# Reading an antibody interface with tropinone reductase I, step by step

The starting design is an antibody Fv modelled against tropinone reductase I from Pentapetalae, possibly just one domain of the enzyme. All structures here are computed, so every effect on binding is a prediction rather than a measurement.

Target: MTALVTGGTRGIGHAVVEELAELGATVYTCSRNEEALNKCLQEWSVKGFKVNGCVCDVSSRPQRVKLIQNVSSAFHGKLNILVSSITPM

Starting design: VH: QVQLQQSGPEVVKPGASVKMSCKASGYTFTNFYMHWVRQKPGQGLDWIGYINPKNGDTDYDEKFKGKATLTSDTSTSTAYMELSSLRSEDTAVYYCARILDDDGYVLAFAYWGQGTLVTVSS VL: DIVMTQSPDSLAVSLGERVTMNCKSSQSDEPSLFLAFFLAWYQQKPGQSPKLLIYWASTRYSGVPDRFSGSGSGTDFTLTISSVQAEDVAVYYCQQSIFTTTFGGGTKLEIK

Computed backbone of the complex, before any changes:
Amino acid sequence: MTALVTGGTRGIGHAVVEELAELGATVYTCSRNEEALNKCLQEWSVKGFKVNGCVCDVSSRPQRVKLIQNVSSAFHGKLNILVSSITPM
Amino acid sequence: QVQLQQSGPEVVKPGASVKMSCKASGYTFTNFYMHWVRQKPGQGLDWIGYINPKNGDTDYDEKFKGKATLTSDTSTSTAYMELSSLRSEDTAVYYCARILDDDGYVLAFAYWGQGTLVTVSS
Amino acid sequence: DIVMTQSPDSLAVSLGERVTMNCKSSQSDEPSLFLAFFLAWYQQKPGQSPKLLIYWASTRYSGVPDRFSGSGSGTDFTLTISSVQAEDVAVYYCQQSIFTTTFGGGTKLEIK
């Protein structure tokens, strides 16, 4: 099972990444914050979770194109779940 | 509250240029990309491009490259679009629009200016 | 370039009727898996700016009446108005923003 979780380095997104990974999913995530992303990826790797990610400003078309390419490559074109994480206002 | 106030209507001759403005208020201007959209009379919506006010990065739909130039002034929280070499088919209402979310996870346009009518007539 | 095709071009219904309108993407390969994430619907009344109704294909924007709903996946998406009101007379546009941003040609709703 494969999942893309946007904004997975904090808040609701972080919890969703961990929940899916604990259930055995392969997860890809993104963040604009490189330090937060690298920290989370390291922690998830230590836990044995299958989580990859990239730094991405989704508002930027070139970076959005790169994100989609990275996810497609990582999942070999098999994306099962797409989760967007916005902190409620 | 978020507001996008656009400059008034323009009547120009073929071959002229026009520069219109979109003044933003009610939010941190540099946190959100500003988009521009054209609507010709009686027709649908055409995306023109965007600018990132934080660093000046732009992107344009291919048919507007060389026609539209997007800039911004962070000191006045104002985005600008210049249209060059105007022809009669450039007669349209031009909107500025802002995406809903500053992280870019919702690229839908939640806030729109009132539109600037540009009329190109000989 | 992704073309968004809306149907029908126009329709007229009686007050209180259910209305369904469609939006179809030309994107048919792997990027279409992401299309719902970048799919929005707008309402535009004569002389007014567009108003956001739906984003992420099915999430209602704040303040939008619950008679409006979005659905669909892959390349085919639907906007539904469960019980049309007089103030719903407008043109409705879908929009995708996977790569560049493109809008559908619109569906005009009238009350007969």

Numbering runs sequentially along each chain. Binder residues carry HC (heavy chain) or LC (light chain), and unprefixed residues are the target's.

The HC loops sit against D57 through R61 and reach T6, G7 and R32. LC CDR1 lays phenylalanines on a largely hydrophobic surface that includes L4, I68, V71, L79 and L82, while the LC CDR3 backbone hydrogen-bonds to R64. Each step modifies the working design, meaning the best one so far.

## 1. LC F37L/I98L

LC F37 packs against T6, L82 and S84, and LC I98 bonds to R64 through its backbone. With both changed to leucine, the predicted grip stays about as it was.

LC L37 loses T6, while LC L98 keeps its bond and picks up I68. The small hydrophobic loss and gain may offset each other. The starting design stays.

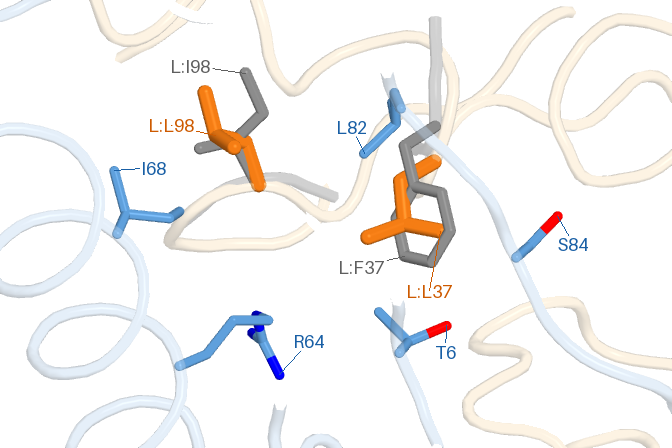
LC F37L/I98L near T6, R64, I68, L82 and S84, with old side chains gray, new ones orange and target residues blue. Throughout, dashed lines are the polar contacts of just the one model drawn; only those that persist from model to model count as bonds in the text.

## 2. HC Y105F, LC F34P

HC Y105 lies against T6, G7 and V58 and hydrogen-bonds to the G7 backbone. LC F34 covers L4, I68, V71 and L79. Predicted call on replacing both: reduced binding.

The pose shifts. HC F105, lacking the hydroxyl, loses G7 and reaches L4 and L67, while LC P34 only grazes L79. Either the lost bond or the lost aromatic packing could be responsible, and neither substitution is kept.

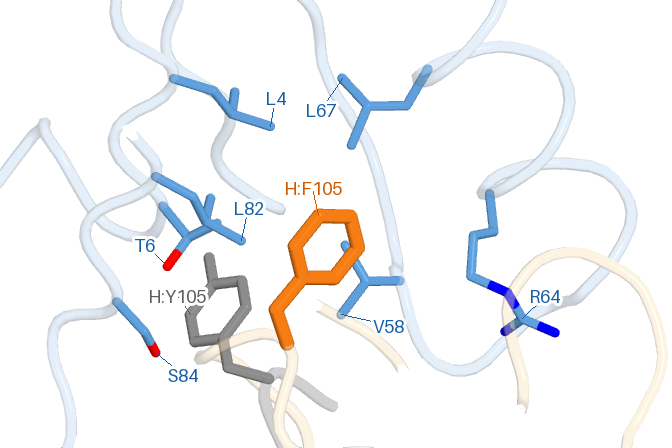
HC Y105F with L4, T6, V58 and L67.

## 3. LC P31Y/L33K/A36R

LC P31 and LC A36 have no steady contact, and LC L33 merely brushes G77, L79 and L82. It would seem that these substitutions leave predicted affinity higher.

LC Y31 packs against I68, and LC K33 hydrogen-bonds to the G77 backbone, while LC R36 finds no steady partner. Putting underused loop positions to work plausibly helps, though the credit cannot be divided. All three carry forward.

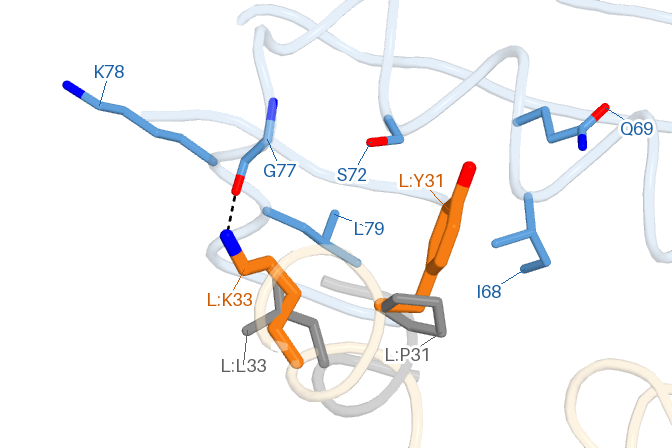
LC L33K/P31Y with I68, S72, G77 and L79.

## 4. HC D103A/G104A/Y105T

This step examines a stretch of HC CDR3 where HC D103 forms a salt bridge with R32, the HC G104 backbone bonds to S59, and HC Y105 holds T6, G7 and V58. Modelled binding is diminished.

HC A103 hardly reaches R32, and HC A104 packs against V58 and S59. HC T105 keeps T6 and bonds to S84 but loses G7 and V58. The new contacts probably cannot repay the missing charge and ring, so the set is dropped.

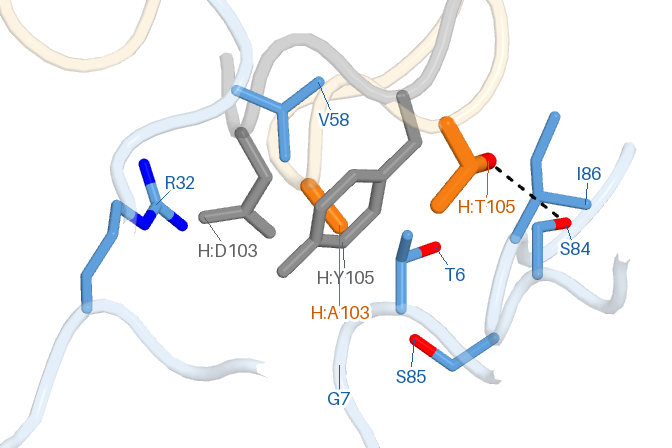
HC Y105T/D103A with T6, G7, R32, V58 and S84.

## 5. HC F32Y, LC F99Q

HC F32 has no steady contact. LC F99 packs against V65 and I68 and bonds to R64 through its backbone. Changing the pair tightens the predicted grip.

HC Y32 just brushes M89, and LC Q99 keeps R64 and V65 but loses I68. These contacts do not explain the gain. Both substitutions join the working design.

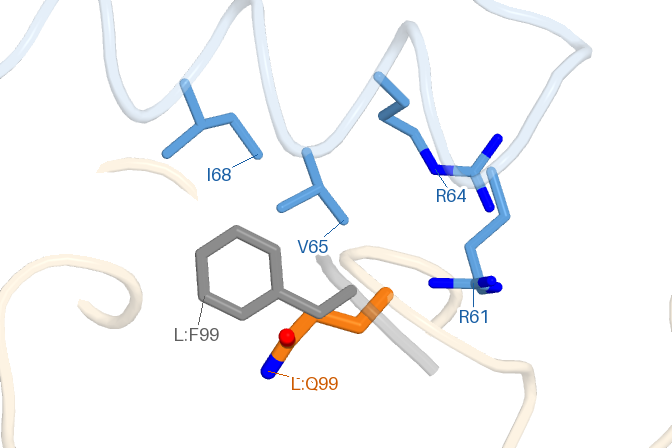
LC F99Q with R61, R64, V65 and I68.

## 6. HC Y50W/Y105F

These tyrosines hydrogen-bond to the target backbone, HC Y50 at R61 and HC Y105 at G7. The predicted call is sharply reduced binding.

The complex has no reliable pose, so new contacts cannot be read. Both hydroxyls are gone and tryptophan adds bulk, any of which might unseat the heavy chain. The pair is discarded.

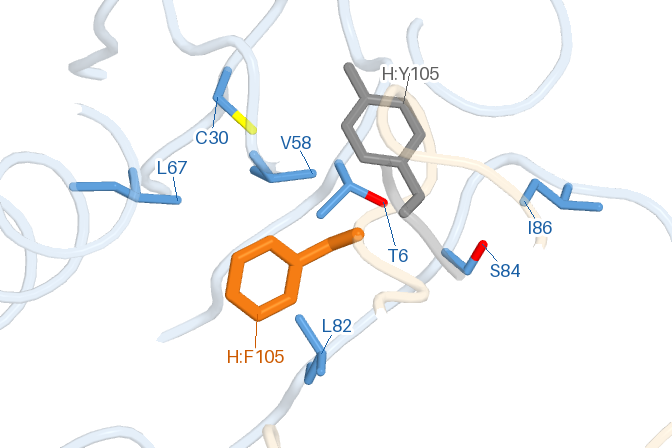
HC Y105F with T6, V58, L67 and L82.

## 7. HC I99L, LC Q99F

HC I99 grazes S59, while LC Q99 contacts R64 and V65. These substitutions appear to leave computed affinity about where it was.

HC L99 is just as peripheral, and LC F99 regains I68. Both LC residues make the backbone bond to R64, which may be why either fits. The working design stands.

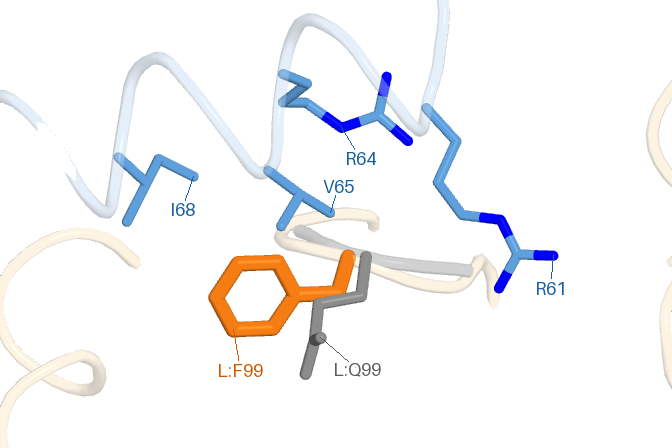
LC Q99F with R64, V65 and I68.

## 8. HC Y32V, LC F37S

Here two rings are replaced: HC Y32, at the edge by M89, and LC F37, now against L82, V83 and S84. Binding is predicted to be diminished.

HC V32 has no steady contact, LC S37 retains only L82, and the LC Q99 bond to R64 disappears. Serine probably covers this strand too poorly, although the HC change may contribute. Neither is retained.

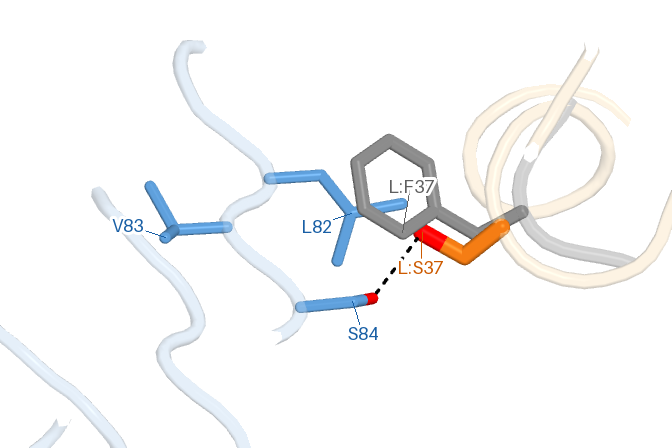
LC F37S with L82, V83 and S84.

## 9. HC Y32T/Y50G, LC S97G

HC Y32 brushes M89, HC Y50 bonds to the R61 backbone, and the LC S97 backbone bonds to R64. Shrinking all three loosens the modelled grip.

LC G97 keeps its bond and HC T32 grazes S59, but HC G50 loses R61, and HC Y33 lets go of D57. Weaker support along D57 through R61 is a likely cause. The set is dropped.

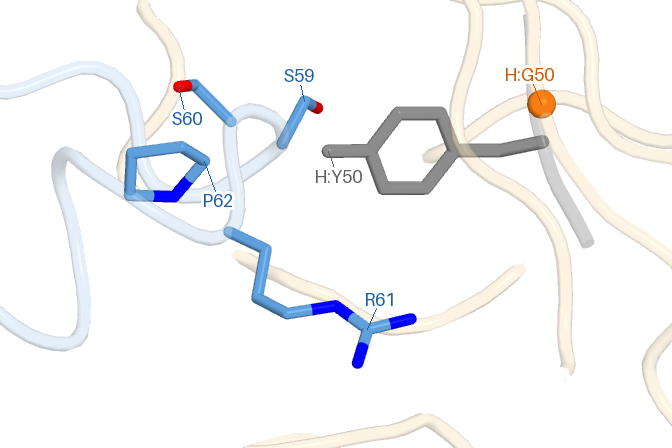
HC Y50G with S59, S60, R61 and P62.

## 10. HC L107P, LC R36K/Q99F

HC L107 packs against S59 and R64, LC R36 skims L82, and LC Q99 contacts R64 and V65. Predicted call: a large loss of binding.

No dependable pose emerges. LC Q99F was tolerated in step 7 and LC R36K keeps its charge, so suspicion falls on proline, which could distort HC CDR3. Nothing carries forward.

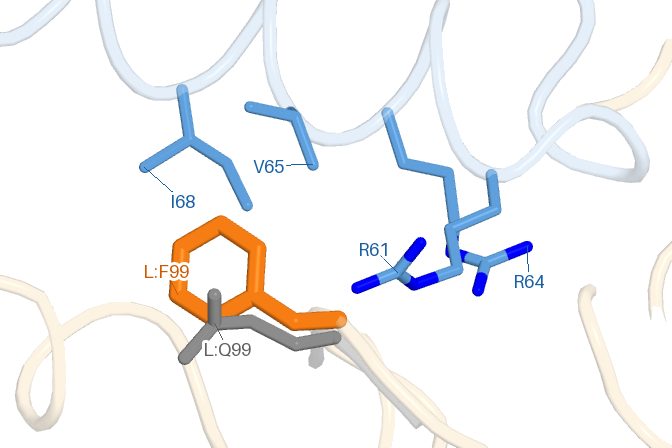
LC Q99F with R61, R64, V65 and I68.

## 11. HC Y50K/L107D

Charges replace HC Y50, which bonds to the R61 backbone, and HC L107, which rests on S59 and R64. Predicted affinity ends up far lower.

The model cannot place the binder with confidence. Lysine may be repelled by R61, and a short, charged aspartate may be costly where leucine packed, even beside an arginine. The working design is unchanged.

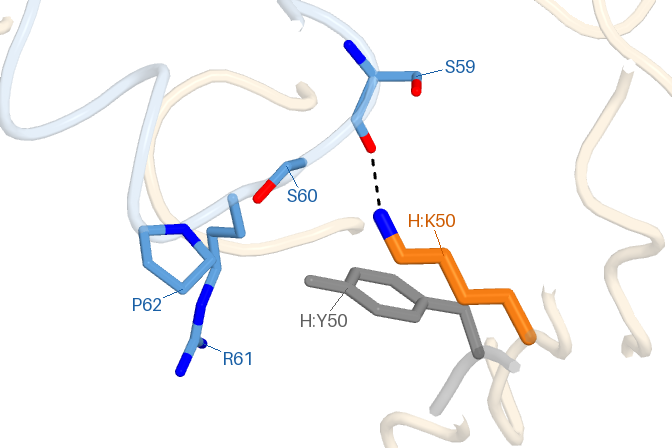
HC Y50K with S59, S60, R61 and P62.

## 12. HC L107Q, LC F37L/I98L

Here the substitutions fall on HC L107, against S59 and R64, LC F37, against L82 through S84, and LC I98, at R64 and I68. Computed binding is essentially unaffected.

HC Q107 hydrogen-bonds to S59, LC L37 keeps only L82, and LC L98 preserves its contacts. Neutral glutamine seems able to trade packing for a polar bond. With no gain, the set is not adopted.

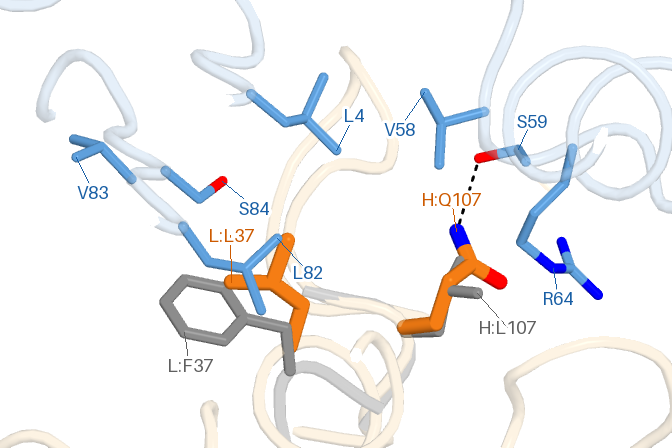
LC F37L and HC L107Q with S59, R64, L82, V83 and S84.

## 13. HC D59H, LC F38L

HC D59 packs against R61 and forms a salt bridge with it, while LC F38 lies against R64. Altering both greatly loosens the predicted grip.

There is no trustworthy pose. Histidine removes the negative charge, and leucine removes an aromatic face suited to arginine, so either loss could matter. Both are rejected.

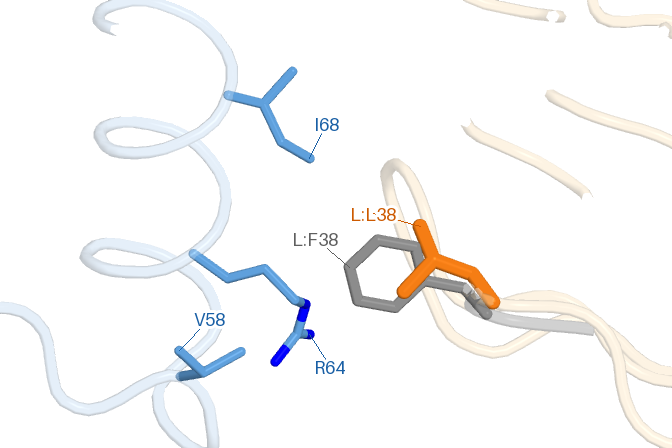
LC F38L laid onto the working design's pose, with V58, R64 and I68.

## 14. HC D103S, LC T100S

HC D103 now forms salt bridges with R10 and R32 and a backbone bond with V58. LC T100 packs against R61. The predicted call for two serines is much weaker binding.

HC S103 gives up those partners and touches I86, while LC S100 scarcely reaches R61. Lost charge pairing is the likeliest cause, consistent with step 4, though neither step isolates it. The pair is dropped.

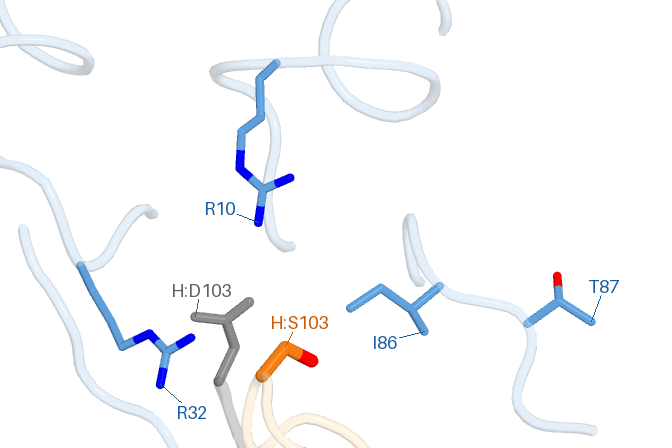
HC D103S with R10, R32 and I86.

## 15. HC Y32R, LC Y55V

HC Y32 only skims M89, and framework residue LC Y55 has no steady contact. It would seem that replacing them leaves modelled affinity far lower.

HC R32 lands near the target's own R32, and LC V55 remains out of contact. HC Y33 loses D57, and HC D59 loses its packing on R61. Charge repulsion may disturb the site, though the framework change could also matter. Neither is kept.

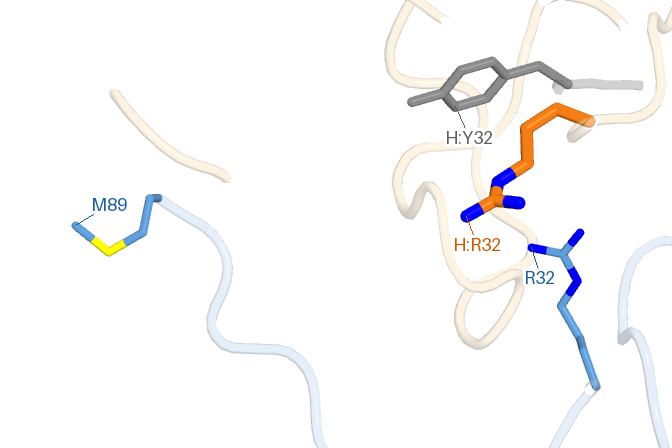
HC Y32R with the target's R32 and M89.

## 16. HC I99L/L107Q, LC I98L

In this step, HC I99 starts out grazing S59, HC L107 packs against S59 and R64, and LC I98 contacts R64 and I68. Predicted binding is about the same after the swaps.

HC L99 still grazes S59. HC Q107 bonds to the V58 backbone and R64, while LC L98 keeps I68 but loses its R64 bond. This looks like an even exchange, and the working design stays.

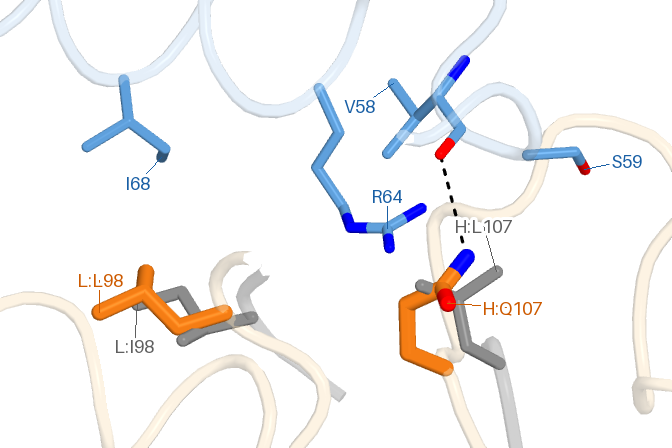
HC L107Q and LC I98L with V58, S59, R64 and I68.

## 17. LC K33S/T100W

LC K33 bonds to the G77 backbone, and LC T100 rests against R61. The altered binder has a much looser computed grip.

Both new residues keep those contacts, so the local picture explains little. However, LC F34 loses L4, and LC F37 loses V83 and S84, perhaps because the bulky tryptophan nudges the light chain. The pair is discarded.

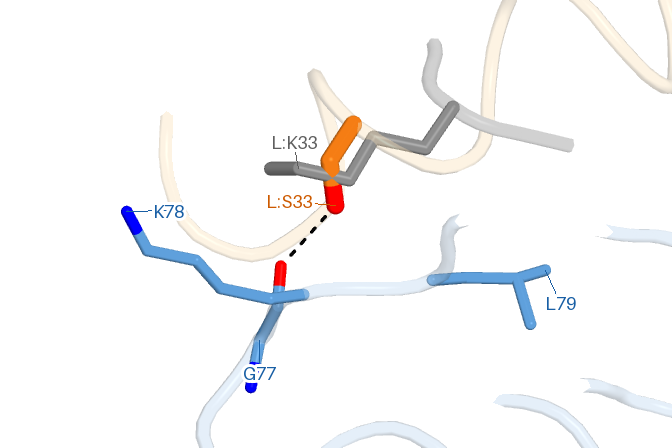
LC K33S with G77, K78 and L79.

## 18. HC L107F, LC F34Y/F37Y

HC L107 sits against S59 and R64, LC F34 covers L4, I68, V71 and L79, and LC F37 covers L82 through S84. Predicted call: greatly reduced binding.

No convincing pose remains. The added hydroxyls may be poorly accommodated on this hydrophobic surface, and phenylalanine may crowd R64. None carries forward.

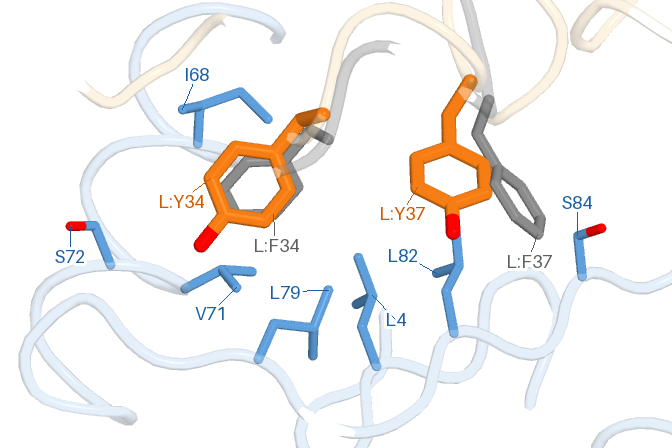
LC F34Y/F37Y with L4, I68, V71, L79 and L82.

## What this target wants from a binder

The best design comes from step 5 and carries HC F32Y and LC P31Y/L33K/A36R/F99Q. It is predicted to bind better than the start, with a confidently modelled interface.

Its sequence: VH: QVQLQQSGPEVVKPGASVKMSCKASGYTFTNYYMHWVRQKPGQGLDWIGYINPKNGDTDYDEKFKGKATLTSDTSTSTAYMELSSLRSEDTAVYYCARILDDDGYVLAFAYWGQGTLVTVSS VL: DIVMTQSPDSLAVSLGERVTMNCKSSQSDEYSKFLRFFLAWYQQKPGQSPKLLIYWASTRYSGVPDRFSGSGSGTDFTLTISSVQAEDVAVYYCQQSIQTTTFGGGTKLEIK

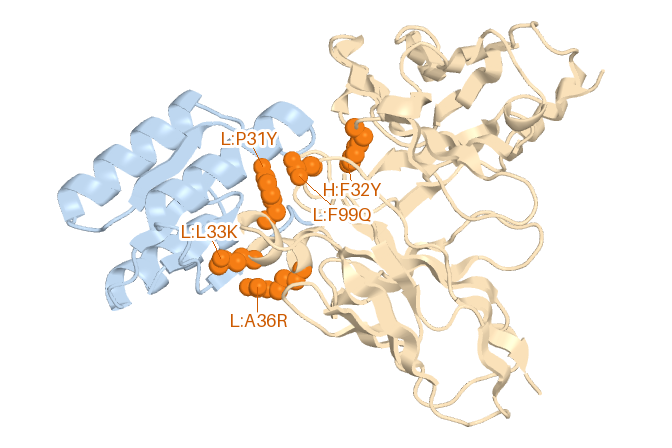
The whole final complex, with the target pale blue, the binder pale orange and side chains that differ from the start as orange spheres.

Every step changes several residues, so individual preferences remain inferences. The predictions favor acids facing the target's arginines: HC D103 for R10 and R32, and HC D59 for R61. They also favor tyrosines that hydrogen-bond to the target, with HC Y33 at D57, HC Y50 at R61 and HC Y105 at G7.

On the light chain, they favor nonpolar packing from LC F34 and LC F37, with leucine tolerated at the latter, plus LC Y31 against I68 and LC K33 reaching G77. R64 is met by the LC F38 ring and the backbone of LC 97 through 99, where modest side-chain changes can be accommodated. HC 107 accepts leucine or glutamine, and LC 100 does best as threonine.

The predictions argue against removing those acids or tyrosine hydroxyls, adding positive charge near R32 or R61, and putting proline or polar groups at LC 34, or polar groups at LC 37. Proline, aspartate or phenylalanine at HC 107 also looks best avoided.